The binder covers a mostly helical face of a putative pentatricopeptide repeat-containing protein from Pentapetalae, a surface where nonpolar side chains lie among charged ones. The binder is a nanobody, and both chains are numbered sequentially, without an antibody numbering scheme.

Target: MTQKGVKPDEVTLLCMLLGYNHSGLVEEGKRIFESMRLHGVFPDRRHYSYMIDLLGRAGQVIEAEELLNQASSTGDSVMWSSLLQSCRIHQTKHVGRRAATKLMDLELEDLSVWLQALNFYSEIGEFETAIYIREVALARKMSGDIALYSHVP

Starting nanobody: QVQLQESGGGLVQAGGSLRLSCAASGRTSNIVKMGWYRQAPGKERELVATILGPPLENYADSVRGRFTIARDNAKNTVYLQMNSLNPEDTAVYYCNAKGLRRGSTRSDSYWGQGTQVTVSS

In silico complex, binder last:
């Protein structure tokens, strides 16, 4: 028994992260999450997801992006979508552009992902990029018809 | 179909630069994304950079700030400018393109044959 007689397990840490997430207690969440890694407790998808949301809602989007990159194969489009949403709320353009591009790259065929990116670029006033995203998304949704008439000479 | 031809690889000293090119031919009007991947000996192929459209680039963390991807749609060509090269960048570099073919909701993936980049210390 090292940590005052009790080492938290994965489920206990998940519940604590949920509580810190709900309360917006960013530094407490970071501390607990780092304690997992130091003690060899492996965060799962749910732990990463709560941390990404906590950091993002607090406006610490650079740290959230770094954590997502560390998550490797565990990080997925749901987590990138959460980060993008946080970037929309906090108007954090640099991280938001990277998150939107990453999200579209991961889910090239998913129209809803392209619409999320479209909304982000529209909200930050980069309308030329937003128009481009919209045009590609529309062409993809109608690709058979468009390819028949637009791309076959 | 789409055919991809890489060029620009070679041997370079650490700290040097190279510029890779990849020309696409065939049914290129459906290409949505182009990019570069690399595979070092004994390792899995990994992403280097992708480009969806002119302002929409994605980079691996290991190359961010050193490599720049650019796309010339008029020439159906993607470029990778590689600066500040180090021995860990040694790999075969593969061009990749993804397109939407008629009647499909899934993208098709096309690969080049690869070009060797060797960075000596």
């Amino acid at each position: 028994m090292t940590q005052k007689g009790v080492k938290p397990d994965e489920v206990t840490l998940l519940c604590m992260l949920l509580g810190y997430n709900h309360s917006g207690l960013v530094e407490e969440g970071k501390r607990i999450f780092e304690s997992m890694r130091l003690h060899g407790v492996f965060p799962d998808r749910r732990h990463y997801s709560y941390m990404i949301d906590l950091l993002g809602r607090a406006g610490q989007v650079i740290e959230a992006e770094e954590l997502l990159n560390q998550a490797s194969s565990t990080g997925d489009s749901v987590m990138w979508s959460s980060l993008l949403q946080s970037c929309r709320i906090h108007q954090t353009k640099h991280v938001g552009r990277r998150a939107a591009t990453k999200l579209m790259d991961l889910e090239l065929e998913d129209l809803s992902v392209w619409l999320q990116a479209l909304n982000f670029y529209s909200e930050i006033g980069e309308f030329e990029t937003a128009i481009y995203i919209r045009e590609v998304a529309l062409a993809r949704k109608m690709s058979g018809d468009i390819a028949l008439y637009s791309h076959v000479p | 179909q789409v055919q991809l031809q890489e060029s620009g690889g070679g041997l370079v000293q650490a700290g040097g630069s190279l510029r890779l090119s990849c020309a696409a031919s065939g049914r290129t009007s459906n290409i949505v994304k182009m990019g570069w991947y690399r595979q070092a000996p004994g390792k899995e192929r990994e992403l280097v950079a992708t480009i969806l459209g002119p302002p929409l680039e994605n980079y691996a963390d290991s190359v961010r700030g050193r490599f720049t991807i650019a796309r010339d749609n008029a020439k159906n060509t993607v470029y990778l400018q590689m600066n500040s090269l180090n021995p860990e960048d040694t790999a075969v570099y593969y061009c990749n393109a993804k397109g939407l073919r008629r009647g499909s909701t899934r993208s098709d993936s096309y690969w080049g044959q690869g070009t060797q980049v060797t960075v000596s210390s």

All structures and outcomes here come from computational prediction of the interface, not from measurement. Each variant adds one mutation to the baseline, meaning the best design so far.

Asn30Ser, in CDR1, scores about level with the starting design. Neither side chain makes steady contact with the target, so the swap has little to act on.

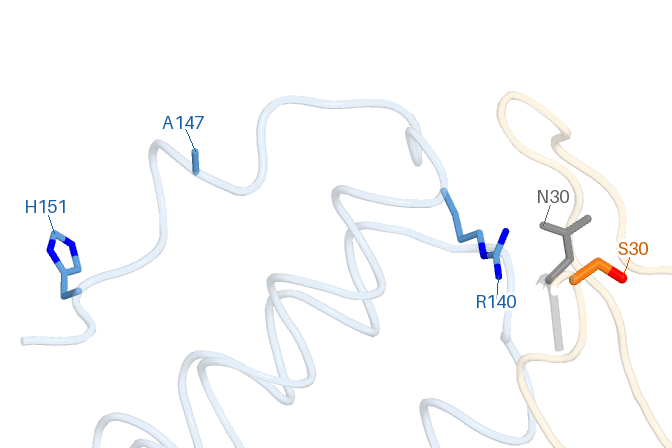
Asn30Ser near the target's Arg140, Ala147 and His151, with the old side chain in gray, the new one in orange and target residues in blue. Each close-up shows one of several predicted models, with close polar atoms joined by dashes; the text goes by what most predictions agree on, which may be fewer bonds.

Leu52Val, in CDR2, is a poorer predicted binder. The leucine packs against the target's Met104 and Trp114. Valine keeps the backbone hydrogen bond to the target's Tyr132 but touches neither nonpolar partner, probably because it is a carbon too short.

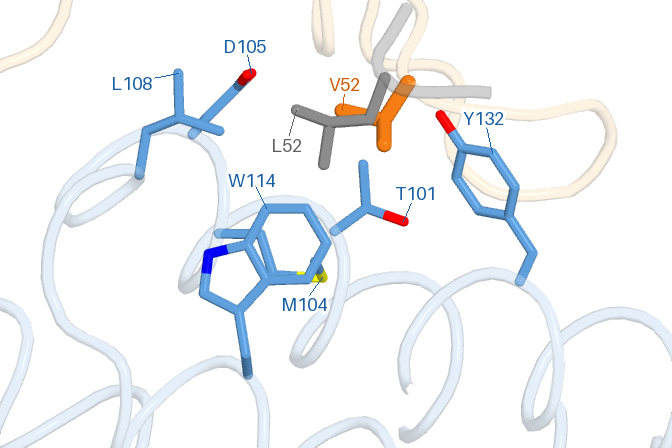
Leu52Val with the target's Thr101, Met104, Asp105, Leu108, Trp114 and Tyr132.

Leu56Ile, also in CDR2, scores below the baseline. Leucine sits among the target's Met104, Tyr121, Thr129, Tyr132 and Ile133, while isoleucine retains only Thr129 and Ile133. The hydrogen bond from binder residue 52 to Tyr132 also goes. The two side chains are isomers, which suggests that this pocket is selective about where the chain branches.

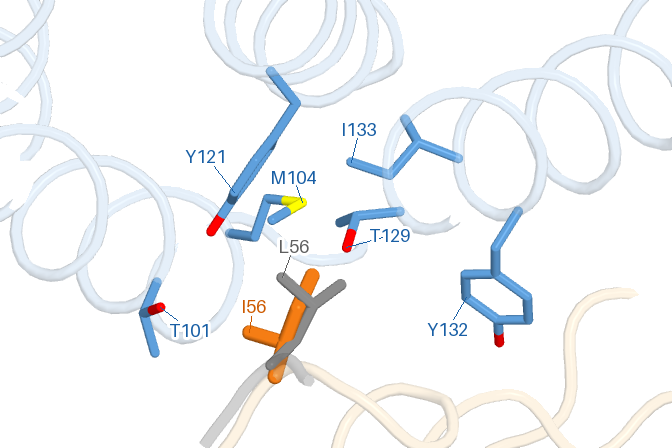
Leu56Ile with the target's Thr101, Met104, Tyr121, Thr129, Tyr132 and Ile133.

The calculation disfavors Gly53Ile. This CDR2 glycine only grazes the target's Tyr132, and isoleucine packs against it. However, the binder loses its backbone hydrogen bond to that tyrosine, along with the packing of its Pro55 on Thr129 and its Lys33 on Asp105. The added bulk seems to disturb neighboring contacts.

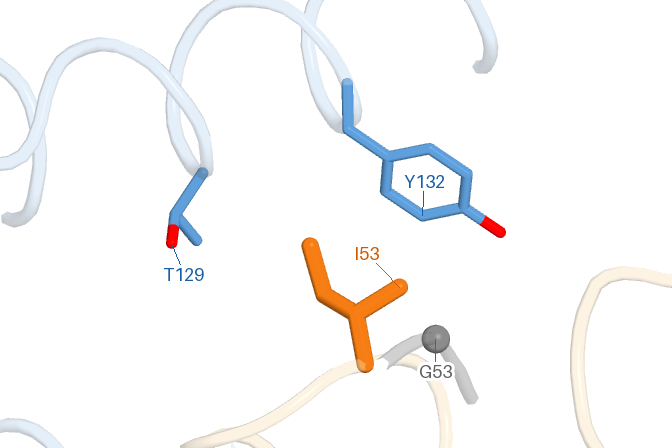
Gly53Ile beside the target's Thr129 and Tyr132.

Pro55Met, further along CDR2, is a better predicted binder and becomes the baseline. Both residues pack on the target's Thr129, so the differences lie elsewhere. The binder's Pro54 now meets Tyr132 and its Leu100 meets Leu108, while residue 52 loses its hydrogen bond and Leu56 loses Met104 and Tyr132. Removing proline's ring may let the loop settle differently, though this mixed exchange doesn't clearly explain the gain.

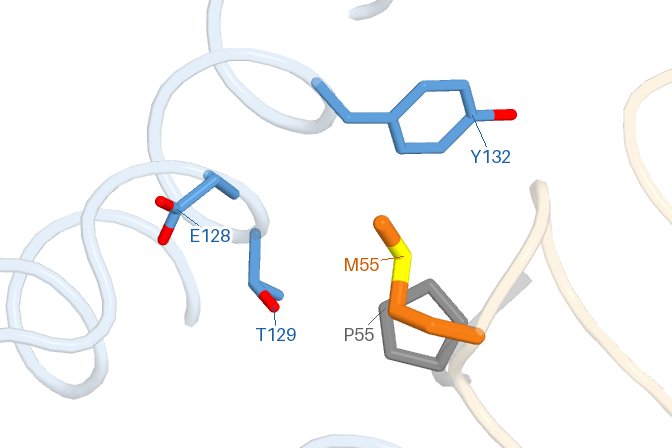
Pro55Met with the target's Glu128, Thr129 and Tyr132.

Asn58Trp, in CDR2, scores below this new baseline. Asparagine hydrogen-bonds to the target's Asp105, whereas tryptophan only brushes Thr101 and Lys102. The binder's Thr50 loses its own bond to Asp105 too, so polar contacts are apparently surrendered for very little packing.

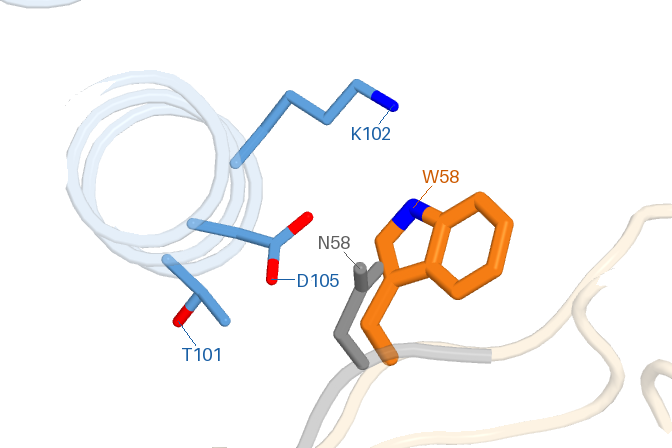
Asn58Trp with the target's Thr101, Lys102 and Asp105.

Gly53Leu is a poorer predicted binder. Leucine reaches the target's Trp114, Tyr132 and Ile133, well beyond glycine's light touch, but the binder's Leu56 comes away from Tyr121 and Ile133. As with isoleucine here, a bulky side chain seems to win its contacts at the expense of its neighbors.

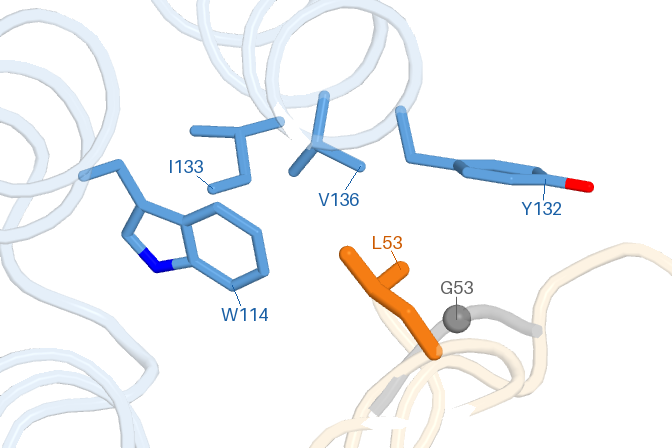
Gly53Leu with the target's Trp114, Tyr132, Ile133 and Val136.

Arg106Lys, in CDR3, makes no real difference to the calculation. Both side chains are positively charged, and both make only glancing contact with the target's Glu109.

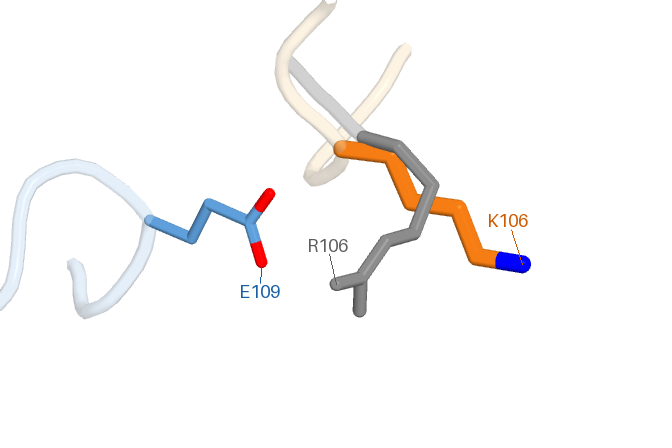
Arg106Lys near the target's Glu109.

Ser107Arg, next door, scores far below the baseline. Serine packs against the target's Glu109 and hydrogen-bonds to it through both backbone and side chain. Arginine replaces all this with a salt bridge. The charges are complementary, but such a long side chain probably cannot be accommodated at the close range serine allows.

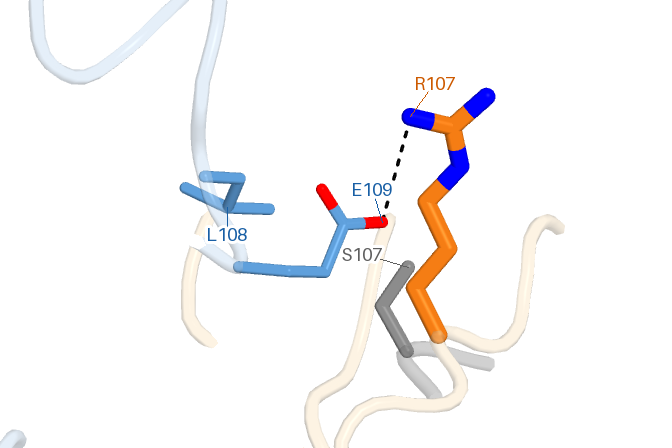
Ser107Arg with the target's Leu108 and Glu109.

Leu52Ile is favored by the calculation and is carried forward alongside Met55. Isoleucine keeps the target's Met104 and exchanges Trp114 for Leu108, while the binder's Leu56 regains Met104 and lets go of Thr129. Valine also lost Trp114, so isoleucine's advantage may be that it is long enough to stay on Met104 while reaching another nonpolar partner.

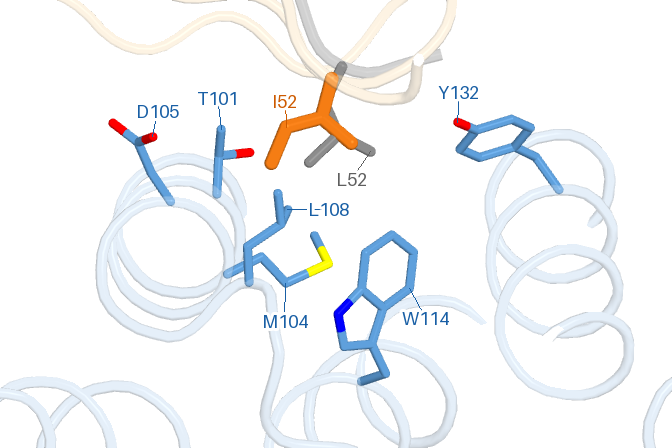
Leu52Ile with the target's Thr101, Met104, Asp105, Leu108, Trp114 and Tyr132.

Asn58Trp, now on the Ile52 background, is a better predicted binder and joins the baseline. Asparagine's hydrogen bond to the target's Asp105 goes again, but this time the ring packs against Arg98, Thr101 and Lys102, and the binder's Thr50 keeps its bond to Asp105. Binder Ile52 also shifts from Leu108 to Asp105, and Leu56 recovers Thr129. The long stems of arginine and lysine make good surfaces for an aromatic ring. The two Trp58 variants differ only at position 52, so isoleucine there appears to let the ring seat properly.

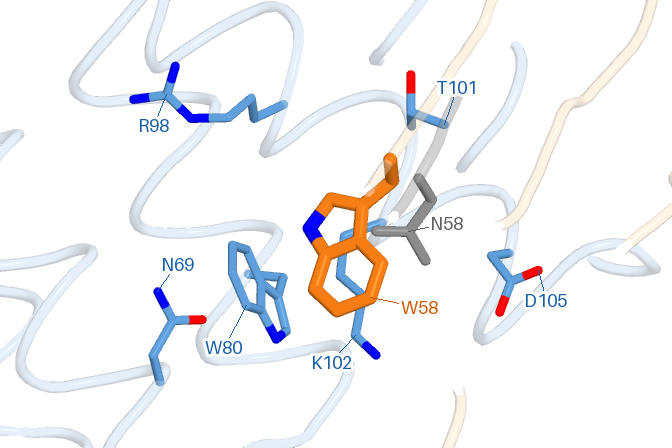
Asn58Trp with the target's Asn69, Trp80, Arg98, Thr101, Lys102 and Asp105.

Ser104Asp, in CDR3, scores about the same as the baseline. This binder position hydrogen-bonds to the target's Arg140 through its backbone, which either residue can do. The added negative charge forms no salt bridge.

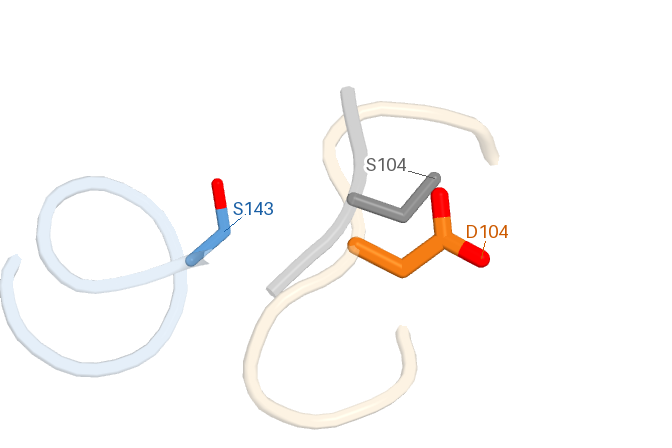
Ser104Asp near the target's Ser143.

Lys33Ile, in CDR1, is disfavored by the calculation. Isoleucine preserves the packing on the target's Leu108 but cannot form lysine's salt bridge with Asp105. The binder's Lys98 pairs with that aspartate instead, yet Leu56 slips off Met104 and Tyr132. Lysine at position 33 probably helps position the neighboring CDR2 as well as supplying a charge.

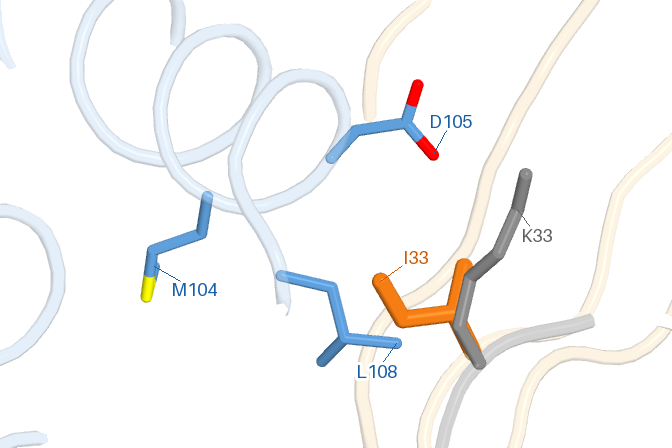
Lys33Ile with the target's Met104, Asp105 and Leu108.

Ser107Asn comes out roughly even with the baseline. Asparagine still hydrogen-bonds to the target's Glu109 through its side chain, though serine's backbone bond and packing go, and the binder's Leu100 now packs on that glutamate. Set beside the arginine result, this suggests that a compact polar group matters more than the backbone bond itself.

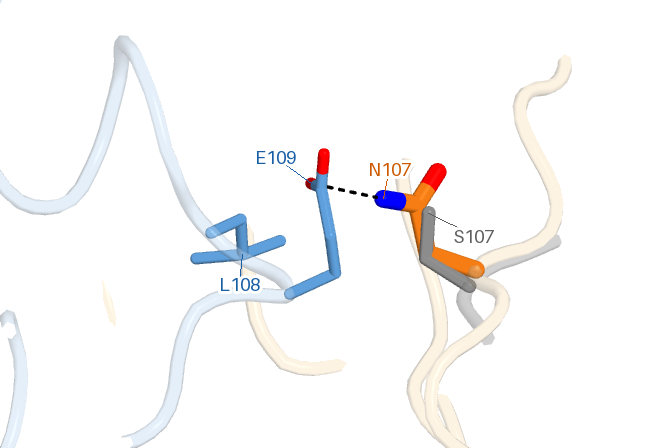
Ser107Asn with the target's Leu108 and Glu109.

Gly103Pro, in CDR3, is neither favored nor disfavored. Glycine's backbone hydrogen bond to the backbone of the target's Ala139 disappears, and proline makes no steady contact. The binder's Leu100 moves from Trp114 to Glu109, Ser107 loses its backbone bond, and Ile52 regains Leu108. The contacts don't make clear why these changes balance.

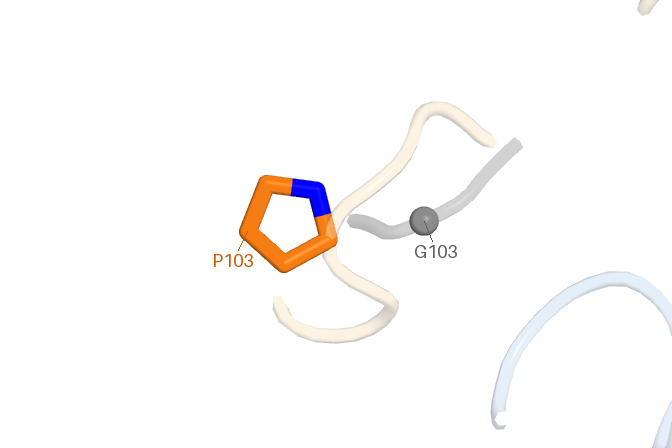
Gly103Pro, with the old binder laid onto the new pose and no target residue close enough to draw.

Arg102Val, also in CDR3, scores on a par with the baseline. Both residues barely reach the target's Ala139, so the arginine's length and charge seem to contribute little.

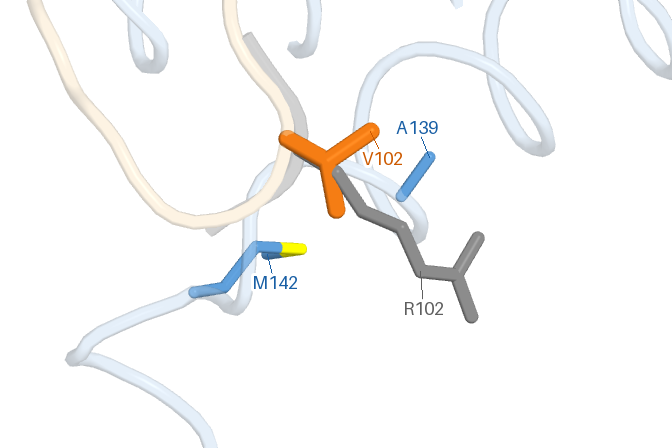
Arg102Val near the target's Ala139 and Met142.

The best design overall is Leu52Ile + Pro55Met + Asn58Trp, with all its mutations in CDR2. It is a far better predicted binder than the starting nanobody, and its interface is modelled with confidence.

Final nanobody: QVQLQESGGGLVQAGGSLRLSCAASGRTSNIVKMGWYRQAPGKERELVATIIGPMLEWYADSVRGRFTIARDNAKNTVYLQMNSLNPEDTAVYYCNAKGLRRGSTRSDSYWGQGTQVTVSS

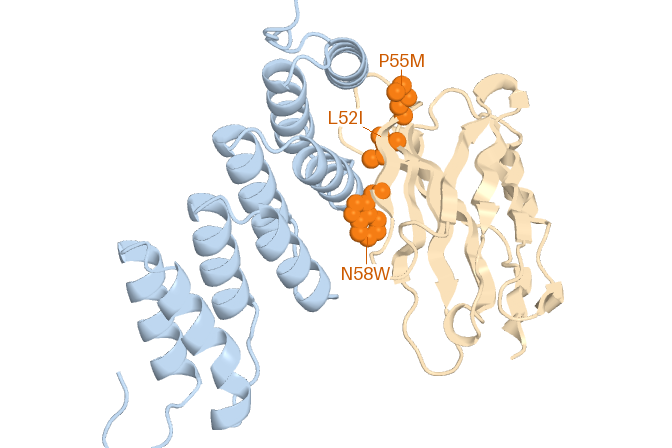
The final complex, with the target in pale blue, the binder in pale orange and the side chains that differ from the start as orange spheres.

For this target, the predictions favor a closely fitted, largely nonpolar CDR2. They prefer leucine at binder position 56, in the pocket formed by the target's Met104, Tyr121, Thr129, Tyr132 and Ile133, and isoleucine at 52 against Met104. Methionine is preferred to proline at 55, perhaps through loop shape, since it has no steady contact in the final model. Tryptophan at 58 suits the target's Arg98, Thr101 and Lys102, but is favored only once Ile52 is present.

Around that core, the target's Asp105 is well served by the binder's Lys33 and Thr50, and Glu109 by a compact polar residue at binder position 107. The binder's Val32, Lys98 and Leu100 cover the target's Trp114 and Leu108, although they were never varied. Binder positions 30, 102, 103, 104 and 106 tolerate the substitutions tried. The calculations argue against shortening residue 52, adding bulk at 53, moving the branch at 56, removing the charge at 33 and, above all, placing arginine at 107.